# Substitutions in an antibody Fv directed at ribosomal protein uL6

The binder, an antibody Fv, covered a surface of bacterial large ribosomal subunit protein uL6 formed by a loop, the strand that follows it and a neighbouring helix. All structures and changes in binding described here were predicted computationally, and none was observed experimentally.

Target sequence: MSRIGKLPVSVPAGVEVSINGNEVTVKGPKGELTRSFYSALTIEQAEDNSIVVTRPDDERESRAQHGLTRTLINNMVIGVSEGYSKTLELVGVGYRAAVKGDKLEMNLGFSHPVIVEKPEGINFECPDQAKIVVSGIDKQQVGQVAADIRKWRKPEPYKGKGIRYQGEHIRRKEGKTAK

Starting design: VH: QVQLVQSGAEVKKPGASVKVSCKASGYTFTDHHMSWVRQAPGQGLEWMGVIQNSIATFYAQKLQGRVTMTTDTSTSTAYMELRSLRSDDTAVYYCARSDTFVMDVWGQGTTVTVSS VL: DIQMTQSPSSLSASVGDRVTITCRASEDISNELSWYQQKPGKAPKLLIYAASTLQTGVPSRFSGSGSGTDFTLTISSLQPEDFATYYCQQSYNGATFGQGTKLEIK

This is the structural model for those sequences.
């Protein structure tokens, strides 16, 4: 709906916003992000410090870009203030993970461990050997890195053995689990 | 349309290195892995390893220490470098888009000949 | 190391025949088995993954079955374009191909 694009983006204390035409920079306790947006939109900071995105007309492309831009700016503000994380769970006997230096090491039943290099802007934590927390300020990057890790051992349909997102429901293959 | 286009044939001497490139198009490069597979003349397929966007690699044990796989996400290109070449490294080298170990789209192949 | 053994190594058949190729894994690989077709001078082509799931664009005369250690590729009615070498491949622990089955049409 057009309401999402019209909603101001709230800017919490500790986050500074710089707008130069269609380029938006946000700075916060966790870092800084800069992005340029669709040039036909107007992006301004209101007196209450919220960010307002205004479209030039009601055409389909303008409406789509309006909503998208508001969402992306909001993600940047949250990223530099609160950050983003995804938690992965390893399910299965012998499956474990640990952070060793700047690398994530996973034992997933292969002939040797999978070693994941820490991407720039990403942090790995293992609160225990069955959990991996992927964190950073860029929502898309956090999601991508978490998805890449999960792909090494996607959950199997019968026992759910593998790497899953915390709280993920595992699709069950009907008729085969009764035995 | 998903497509993988590999670099041209190479002739090398024993002890040299070779680096084969694989340019991807028609899909979001970072959503998939890239495997490399080779085939010696008259022989079957031999998997060499897989790379996930320069953040993770998993090499076949036989090749550990001699192979390096990399990617350049800005050009959607994968690379495989094989060092300390021997005559039994003569093969056609394929890149293949993969979901870890299952290879659904293949490049055209690159012939590498290692001879004195 | 998971070894994959195909049978037969080669096979001659006529157009219209039902053809069966088998693949045995040295250990339980669940359903983590794929089949590939390779024509002379061409790259391999994925036919079947997860033992029995047909890849998009592959003719329905191809089918796969099995789980655990024993797997089968079946061509229900052989066509002239099916002349090729067929490979099984486990995806449970790295990737290992079988030695291949060369299918020749009489």
């Amino acid at each position: 709906m057009s309401r999402i694009g019209k909603l101001p983006v709230s800017v919490p204390a500790g986050v500074e916003v710089s707008i130069n035409g269609n380029e938006v920079t946000v700075k916060g306790p966790k870092g800084e992000l800069t992005r340029s947006f669709y040039s036909a939109l107007t992006i301004e900071q209101a007196e209450d410090n919220s960010i307002v995105v205004t479209r030039p007309d009601d055409e389909r492309e303008s409406r789509a870009q309006h909503g998208l831009t508001r969402t992306l700016i909001n993600n940047m503000v949250i990223g530099v203030s609160e950050g983003y994380s995804k938690t992965l769970e390893l399910v299965g006997v012998g499956y474990r993970a640990a952070v060793k230096g700047d690398k994530l090491e996973m034992n997933l039943g292969f002939s040797h461990p999978v070693i994941v290099e820490k991407p720039e802007g990403i942090n790995f934590e293992c609160p225990d050997q069955a959990k991996i927390v992927v964190s950073g300020i860029d929502k898309q990057q956090v999601g991508q890195v978490a998805a890449d890790i999960r792909k090494w051992r996607k959950p199997e349909p019968y026992k759910g053995k593998g790497i899953r997102y915390q709280g993920e429901h595992i699709r069950r293959k009907e008729g085969k689990t009764a035995k | 349309q998903v497509q993988l286009v590999q670099s041209g044939a190479e002739v090398k001497k024993p002890g040299a290195s070779v680096k084969v490139s694989c340019k991807a198009s028609g899909y979001t490069f970072t959503d998939h892995h890239m495997s490399w597979v080779r085939q010696a003349p008259g022989q079957g397929l031999e998997w060499m390893g897989v790379i996930q966007n320069s953040i993770a690699t998993f090499y076949a044990q036989k090749l550990q220490g001699r192979v390096t796989m990399t990617t350049d996400t800005s050009t959607s290109t994968a690379y495989m470098e094989l060092r300390s070449l021997r005559s039994d490294d003569t093969a056609v080298y394929y890149c293949a888009r993969s979901d870890t170990f299952v290879m659904d789209v293949w490049g055209q192949g690159t012939t590498v000949t290692v001879s004195s | 190391d998971i070894q994959m053994t195909q049978s037969p190594s080669s096979l001659s058949a006529s157009v219209g025949d039902r053809v069966t190729i088998t693949c045995r894994a040295s250990e339980d690989i669940s359903n983590e088995l794929s089949w590939y077709q390779q024509k002379p001078g061409k790259a391999p082509k994925l036919l079947i993954y997860a033992a029995s799931t047909l890849q998009t664009g592959v003719p329905s005369r191809f089918s796969g079955s099995g789980s655990g250690t024993d797997f089968t590729l079946t061509i229900s009615s052989l066509q002239p374009e099916d002349f090729a070498t067929y490979y099984c491949q486990q995806s449970y622990n790295g990737a290992t191909f079988g030695q291949g089955t060369k299918l020749e049409i009489k």

Residues are numbered sequentially along each chain, not by an antibody scheme. Binder residues are marked VH or VL, and unmarked residues belong to the target.

In the starting design, which was the first lead, CDR-H2 lay between strand residues V114 to E117 and helix residues D148 and W152. CDR-H1 and CDR-H3 also met the helix, while CDR-L3 reached loop residues F110 and R153.

## Trial 1

VH I55Y with VH T100V was predicted to be beneficial. In CDR-H2, the tyrosine kept isoleucine's packing against V116 and P119 and its backbone hydrogen bond with E117. It also packed against E117 and D148 and hydrogen-bonded to D148. In CDR-H3, valine stayed against W152 but lost threonine's bond to the K151 backbone. Nearby, VH T57 gained a backbone bond with I115, and VH D99 lost its salt bridge to K154. Tyrosine's reach from strand to helix may have helped, although neither change was tested alone. Both were carried forward.

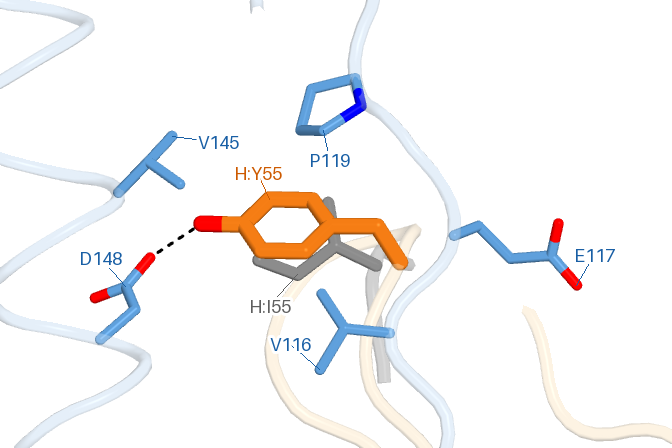
VH I55Y beside V116, E117, P119 and D148, with the old side chain gray, the new one orange and target residues blue. These views use one predicted model apiece and draw its polar contacts as dashes; the text follows the consensus of the predictions, so the two can differ.

## Trial 2

The pairing of VH A56G and VL N93S was predicted to be neutral. Glycine gave up most of alanine's contact with V116 and W152. Serine, another small polar residue, preserved asparagine's contact with F110 and its bond to the S111 backbone. The current lead was unchanged.

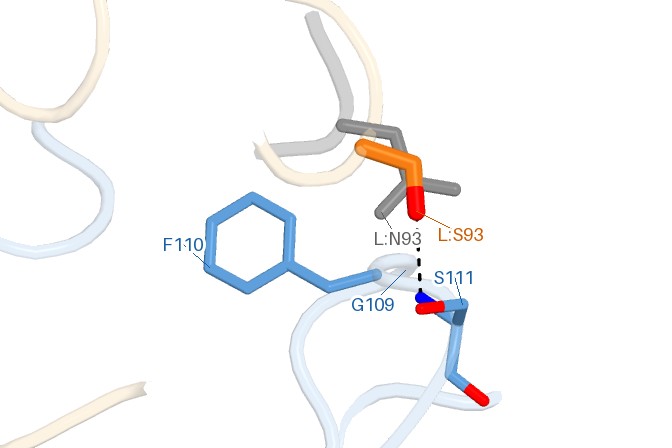
VL N93S beside G109, F110 and S111.

## Trial 3

With VH A56L and VH T57I, the Fv was less likely to bind, by the model. Leucine added contact with D148, but isoleucine lost the backbone bond with I115, and VH Q52 no longer packed against W152. A larger residue at VH 56 may have crowded its neighbours. Neither substitution was kept.

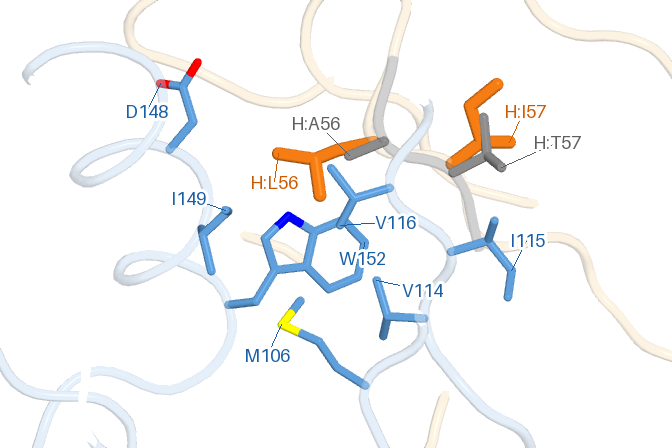
VH A56L and VH T57I with I115, V116, D148 and W152.

## Trial 4

VH T57F and VL Y92K together were predicted to be beneficial. Phenylalanine retained the backbone bond with I115 and laid its ring against I115 and E117. Lysine, like the tyrosine before it, bonded to R153 through its backbone. The added cover over the strand was a plausible, though unisolated, cause. Both entered the current lead.

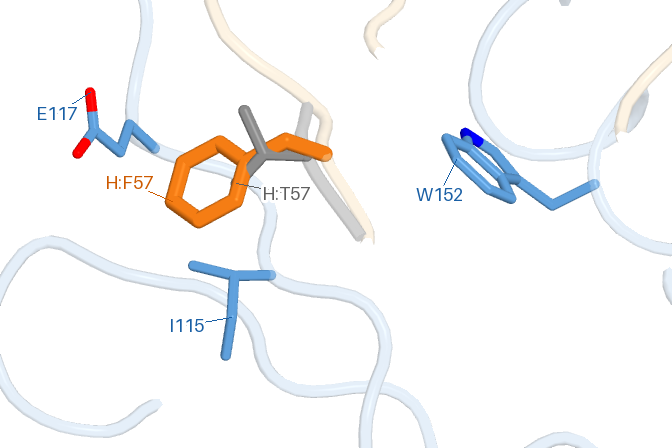
VH T57F beside I115 and E117.

## Trial 5

VH H33M plus VH F58Y made the Fv more likely to bind, by the model. Methionine in CDR-H1 took over histidine's packing against K151 and W152. Tyrosine kept the ring contacts with F110, H112, P113, V114 and W152 and added hydrogen bonds to the backbone of S111 and H112. Its hydroxyl probably suited a site where nonpolar side chains border exposed backbone. VL N93 gained a further bond to S111, while VL K92 lost its bond to R153. Both substitutions were adopted.

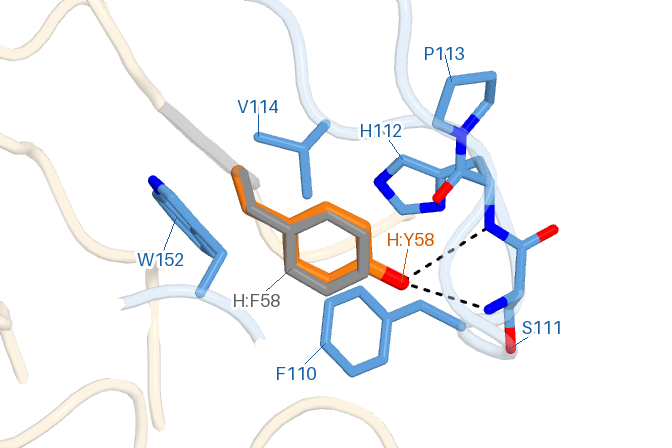
VH F58Y among F110, S111, H112, P113, V114 and W152.

## Trial 6

VH A56Q combined with VH Y58E was predicted to be strongly deleterious. The model could not place this variant reliably, so its contacts were unknown. Putting polar and charged side chains where alanine and tyrosine had met V116, F110 and W152 may have disrupted a largely nonpolar patch. The pair was discarded.

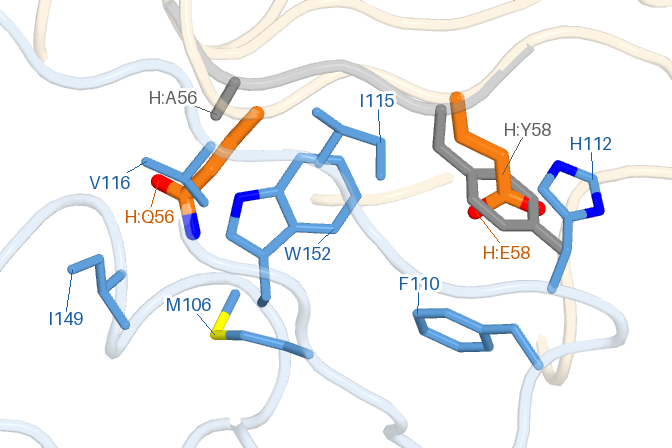
VH Y58E and VH A56Q, laid onto the earlier design's pose, near F110, H112, V116 and W152.

## Trial 7

Introducing VH Y55K and VH F101Y left the Fv much less likely to bind, by the model. Lysine held on to E117 but formed no salt bridge, and tyrosine's contacts with V116, P119 and D148 disappeared. In CDR-H3, the new tyrosine packed against F110 as phenylalanine had. A charge may have been poorly accommodated beside V116 and P119, but either change could have contributed. The current lead stood.

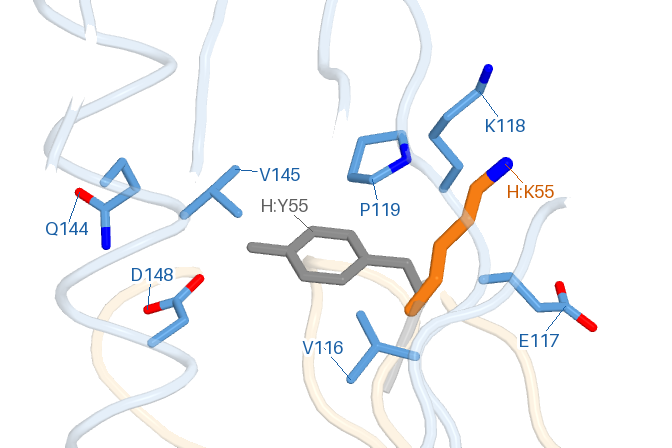
VH Y55K near V116, E117, P119 and D148.

## Trial 8

VH Y59A with VL E32Y was predicted to be deleterious. Alanine lost the backbone-mediated bond to H112, while the CDR-L1 tyrosine bonded to E156, where glutamate had only grazed R153. The Fv shifted, drawing VH Q52 off W152 and VH Y55 off V116. The new peripheral bond apparently did not offset this, and the variant was dropped.

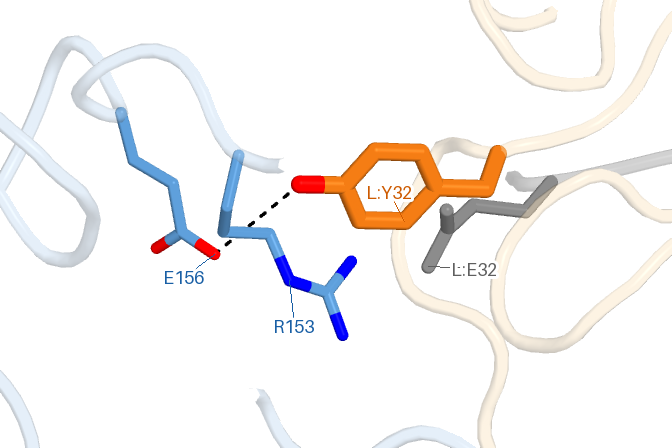
VL E32Y beside R153 and E156.

## Trial 9

For VH N53I and VL N93G, the predicted effect was deleterious. Isoleucine could not replace asparagine's hydrogen bond to D148, and glycine lost the bonds to S111 and most contact with F110. These losses probably outweighed a new salt bridge between VL E32 and R153. Both asparagines stayed in the current lead.

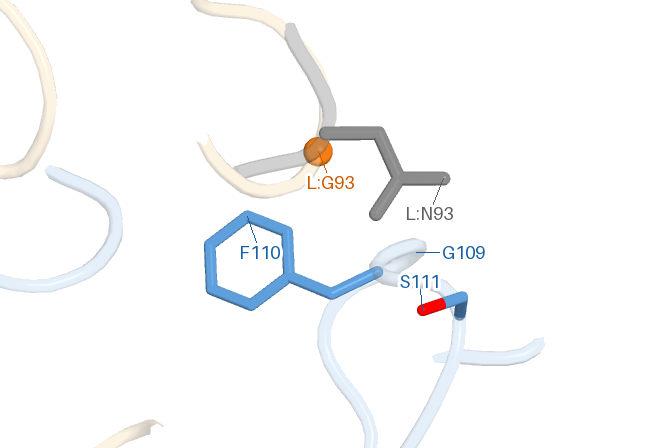
VL N93G beside G109, F110 and S111.

## Trial 10

VH Y58V and VH V100N were together predicted to be strongly deleterious. Valine reached only V114 and W152, abandoning the loop from F110 to P113, and asparagine kept little of the former contact with W152. VH Y59 and VH Q64 also lost their bonds to H112. Reduced nonpolar cover at both sites was a likely cause. Neither change was retained.

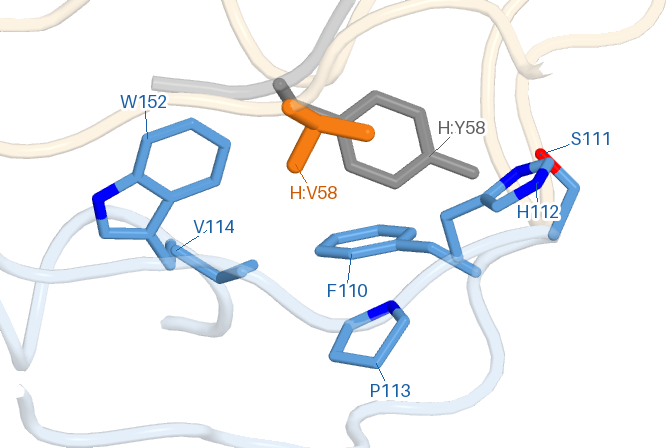
VH Y58V with F110, H112, P113, V114 and W152.

## Trial 11

VH D31K with VL N93S proved neutral in the model. The CDR-H1 residue bonded to K151 through its backbone, which may explain why reversing its charge was tolerated. Serine lost the packing against F110 but still bonded to the S111 backbone. The current lead remained in place.

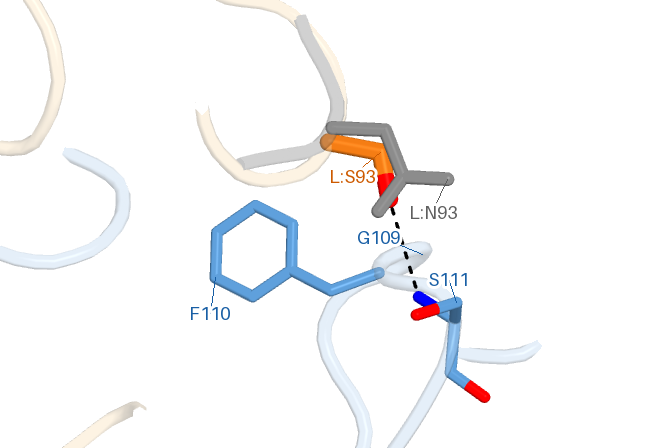
VL N93S near G109, F110 and S111.

## Trial 12

The Fv carrying VH D31R and VH F101N was less likely to bind, by the model. Arginine preserved the backbone bond to K151, whereas asparagine made no lasting target contact. Because lysine had been tolerated at VH 31, losing the ring against F110 seemed the likelier cause. The pair was set aside.

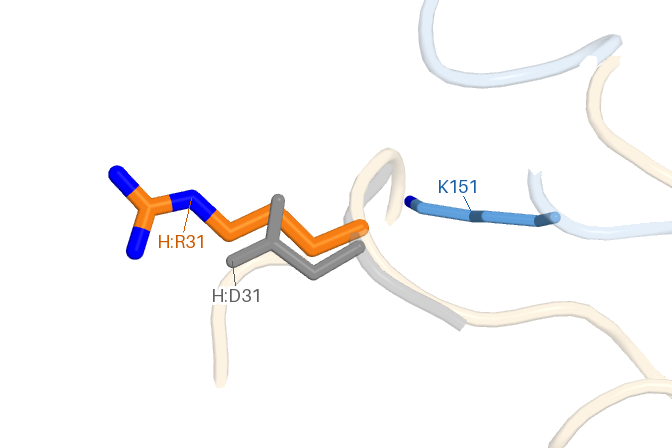
VH D31R beside K151.

## Trial 13

VH T30H plus VH F57K was predicted to be neutral. Histidine packed against and hydrogen-bonded to Q144, which threonine had scarcely reached. Lysine kept the backbone bond with I115 but lost the ring's packing along the strand. The gain and loss may have cancelled, and the current lead was kept.

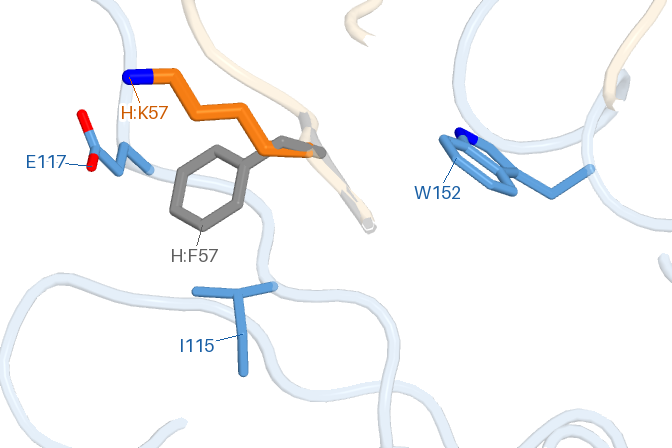
VH F57K beside I115 and E117.

## Trial 14

Combining VH Y55T and VH A56G had a neutral predicted effect. Threonine retained the E117 backbone bond and contact with P119 but lost V116 and D148, while glycine only brushed V116 and W152. The contacts did not explain why these losses were tolerated, but the result suggested that tyrosine was not essential at VH 55. Neither substitution was adopted.

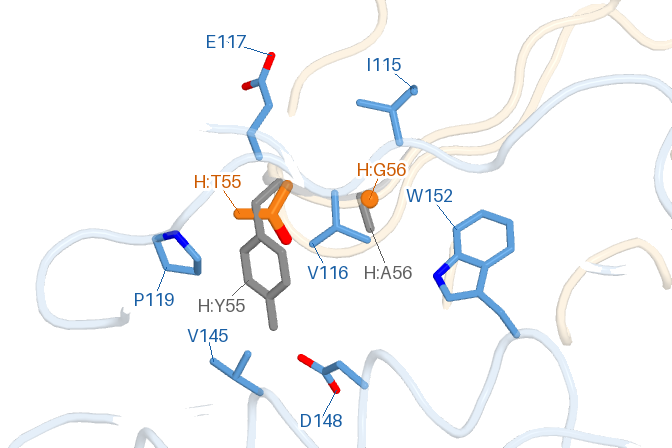
VH Y55T and VH A56G near V116, E117, P119, D148 and W152.

## Trial 15

VH F57T with VH F101Y was predicted to be deleterious. Restoring threonine preserved the I115 backbone bond but removed the packing against I115 and E117. Tyrosine at VH 101 again contacted F110 without forming a hydrogen bond. The lost packing, an unsatisfied hydroxyl or both may have been responsible. The current lead was unchanged.

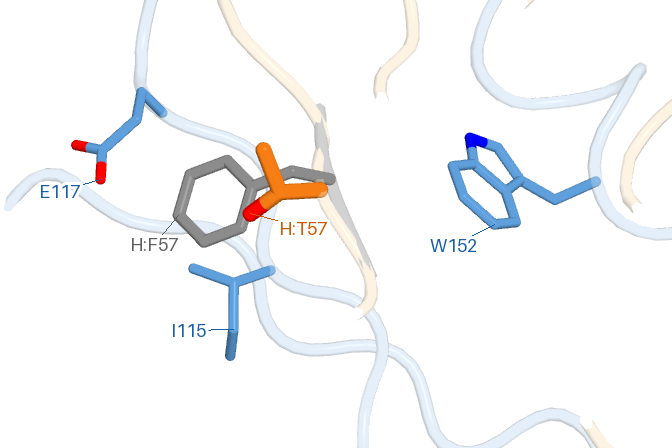
VH F57T beside I115 and E117.

## Trial 16

With VH Y58P and VH Y59F, the Fv was much less likely to bind, by the model. Proline made no stable target contact, although the adjacent phenylalanine packed against F110 and H112 in place of its predecessor's bond to H112. VH Y55 lost its backbone bond with E117, and VH A56 left V116. Proline, which has no aromatic ring and constrains the backbone, may have distorted CDR-H2. The variant was discarded.

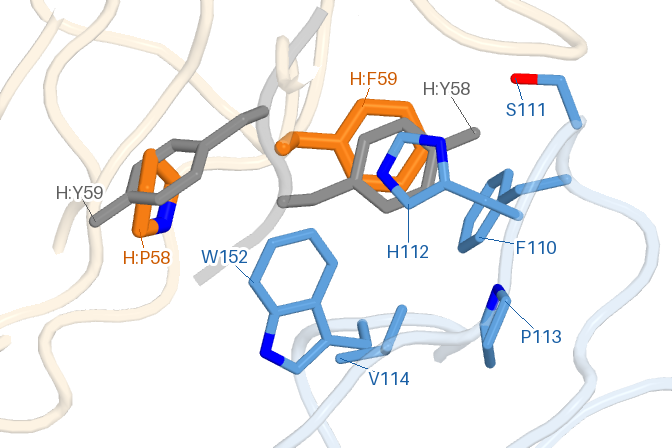
VH Y58P and VH Y59F near F110, H112, V114 and W152.

## Trial 17

VH A56F and VL N93Q were jointly predicted to be deleterious. Phenylalanine reached beyond alanine's contacts to M106, D148 and I149, but VH Q52 lost its packing against W152 and VH Y55 left V116. Glutamine stayed against F110 and traded the S111 bonds for one to the G109 backbone. As with leucine, bulk at VH 56 may have displaced neighbouring residues. Neither change was kept.

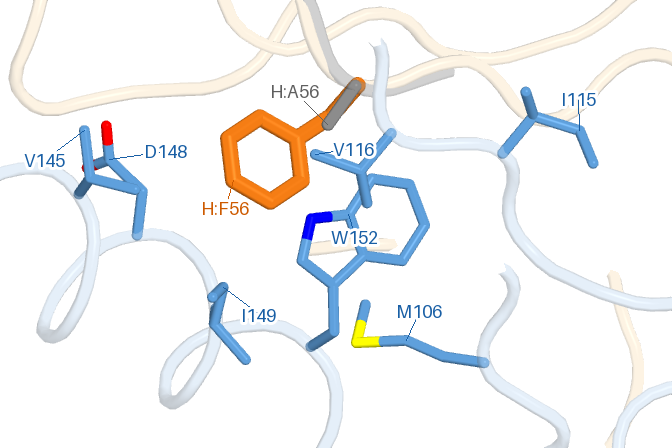
VH A56F among M106, V116, D148, I149 and W152.

## Final design and preferences of the target

The best design was the lead from trial 5, carrying VH H33M, I55Y, T57F, F58Y and T100V, together with VL Y92K. By the model, it was much more likely to bind than the starting design, and its interface was predicted with confidence.

Final design: VH: QVQLVQSGAEVKKPGASVKVSCKASGYTFTDHMMSWVRQAPGQGLEWMGVIQNSYAFYYAQKLQGRVTMTTDTSTSTAYMELRSLRSDDTAVYYCARSDVFVMDVWGQGTTVTVSS VL: DIQMTQSPSSLSASVGDRVTITCRASEDISNELSWYQQKPGKAPKLLIYAASTLQTGVPSRFSGSGSGTDFTLTISSLQPEDFATYYCQQSKNGATFGQGTKLEIK

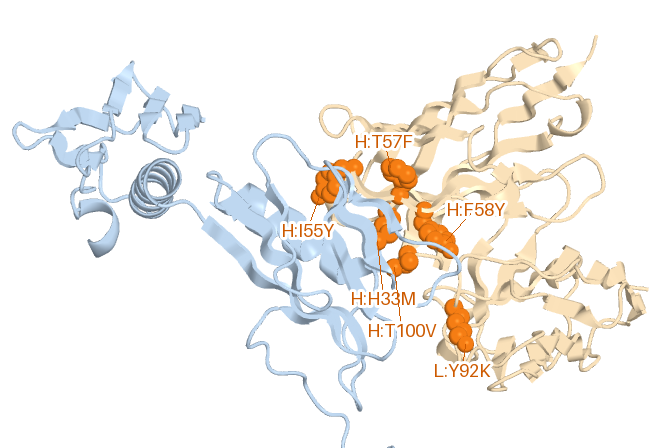
The final complex, with the target pale blue, the binder pale orange and side chains that differ from the start as orange spheres.

Because substitutions were made in pairs, preferences at single positions were inferred. The predictions favored an interface carried by CDR-H2, with an aromatic residue, preferably tyrosine, at VH 58 against F110, the adjoining loop and W152. They favored backbone bonds from VH 55 and VH 57 to E117 and I115. The rings at those two positions added packing, though each could be replaced in one neutral pairing. Between them, VH 56 was best kept as small as alanine or glycine.

Around this core, the predictions favored nonpolar side chains at VH 33 and VH 100 against W152, and phenylalanine at VH 101 against F110. They also favored retaining VH Q52 and VH N53 as hydrogen-bond partners of D148, VH Y59 beside H112, and asparagine or serine at VL 93 for S111. The variants they disfavored included those that removed the ring at VH 58, enlarged VH 56, placed lysine at VH 55 or made VH 101 more polar.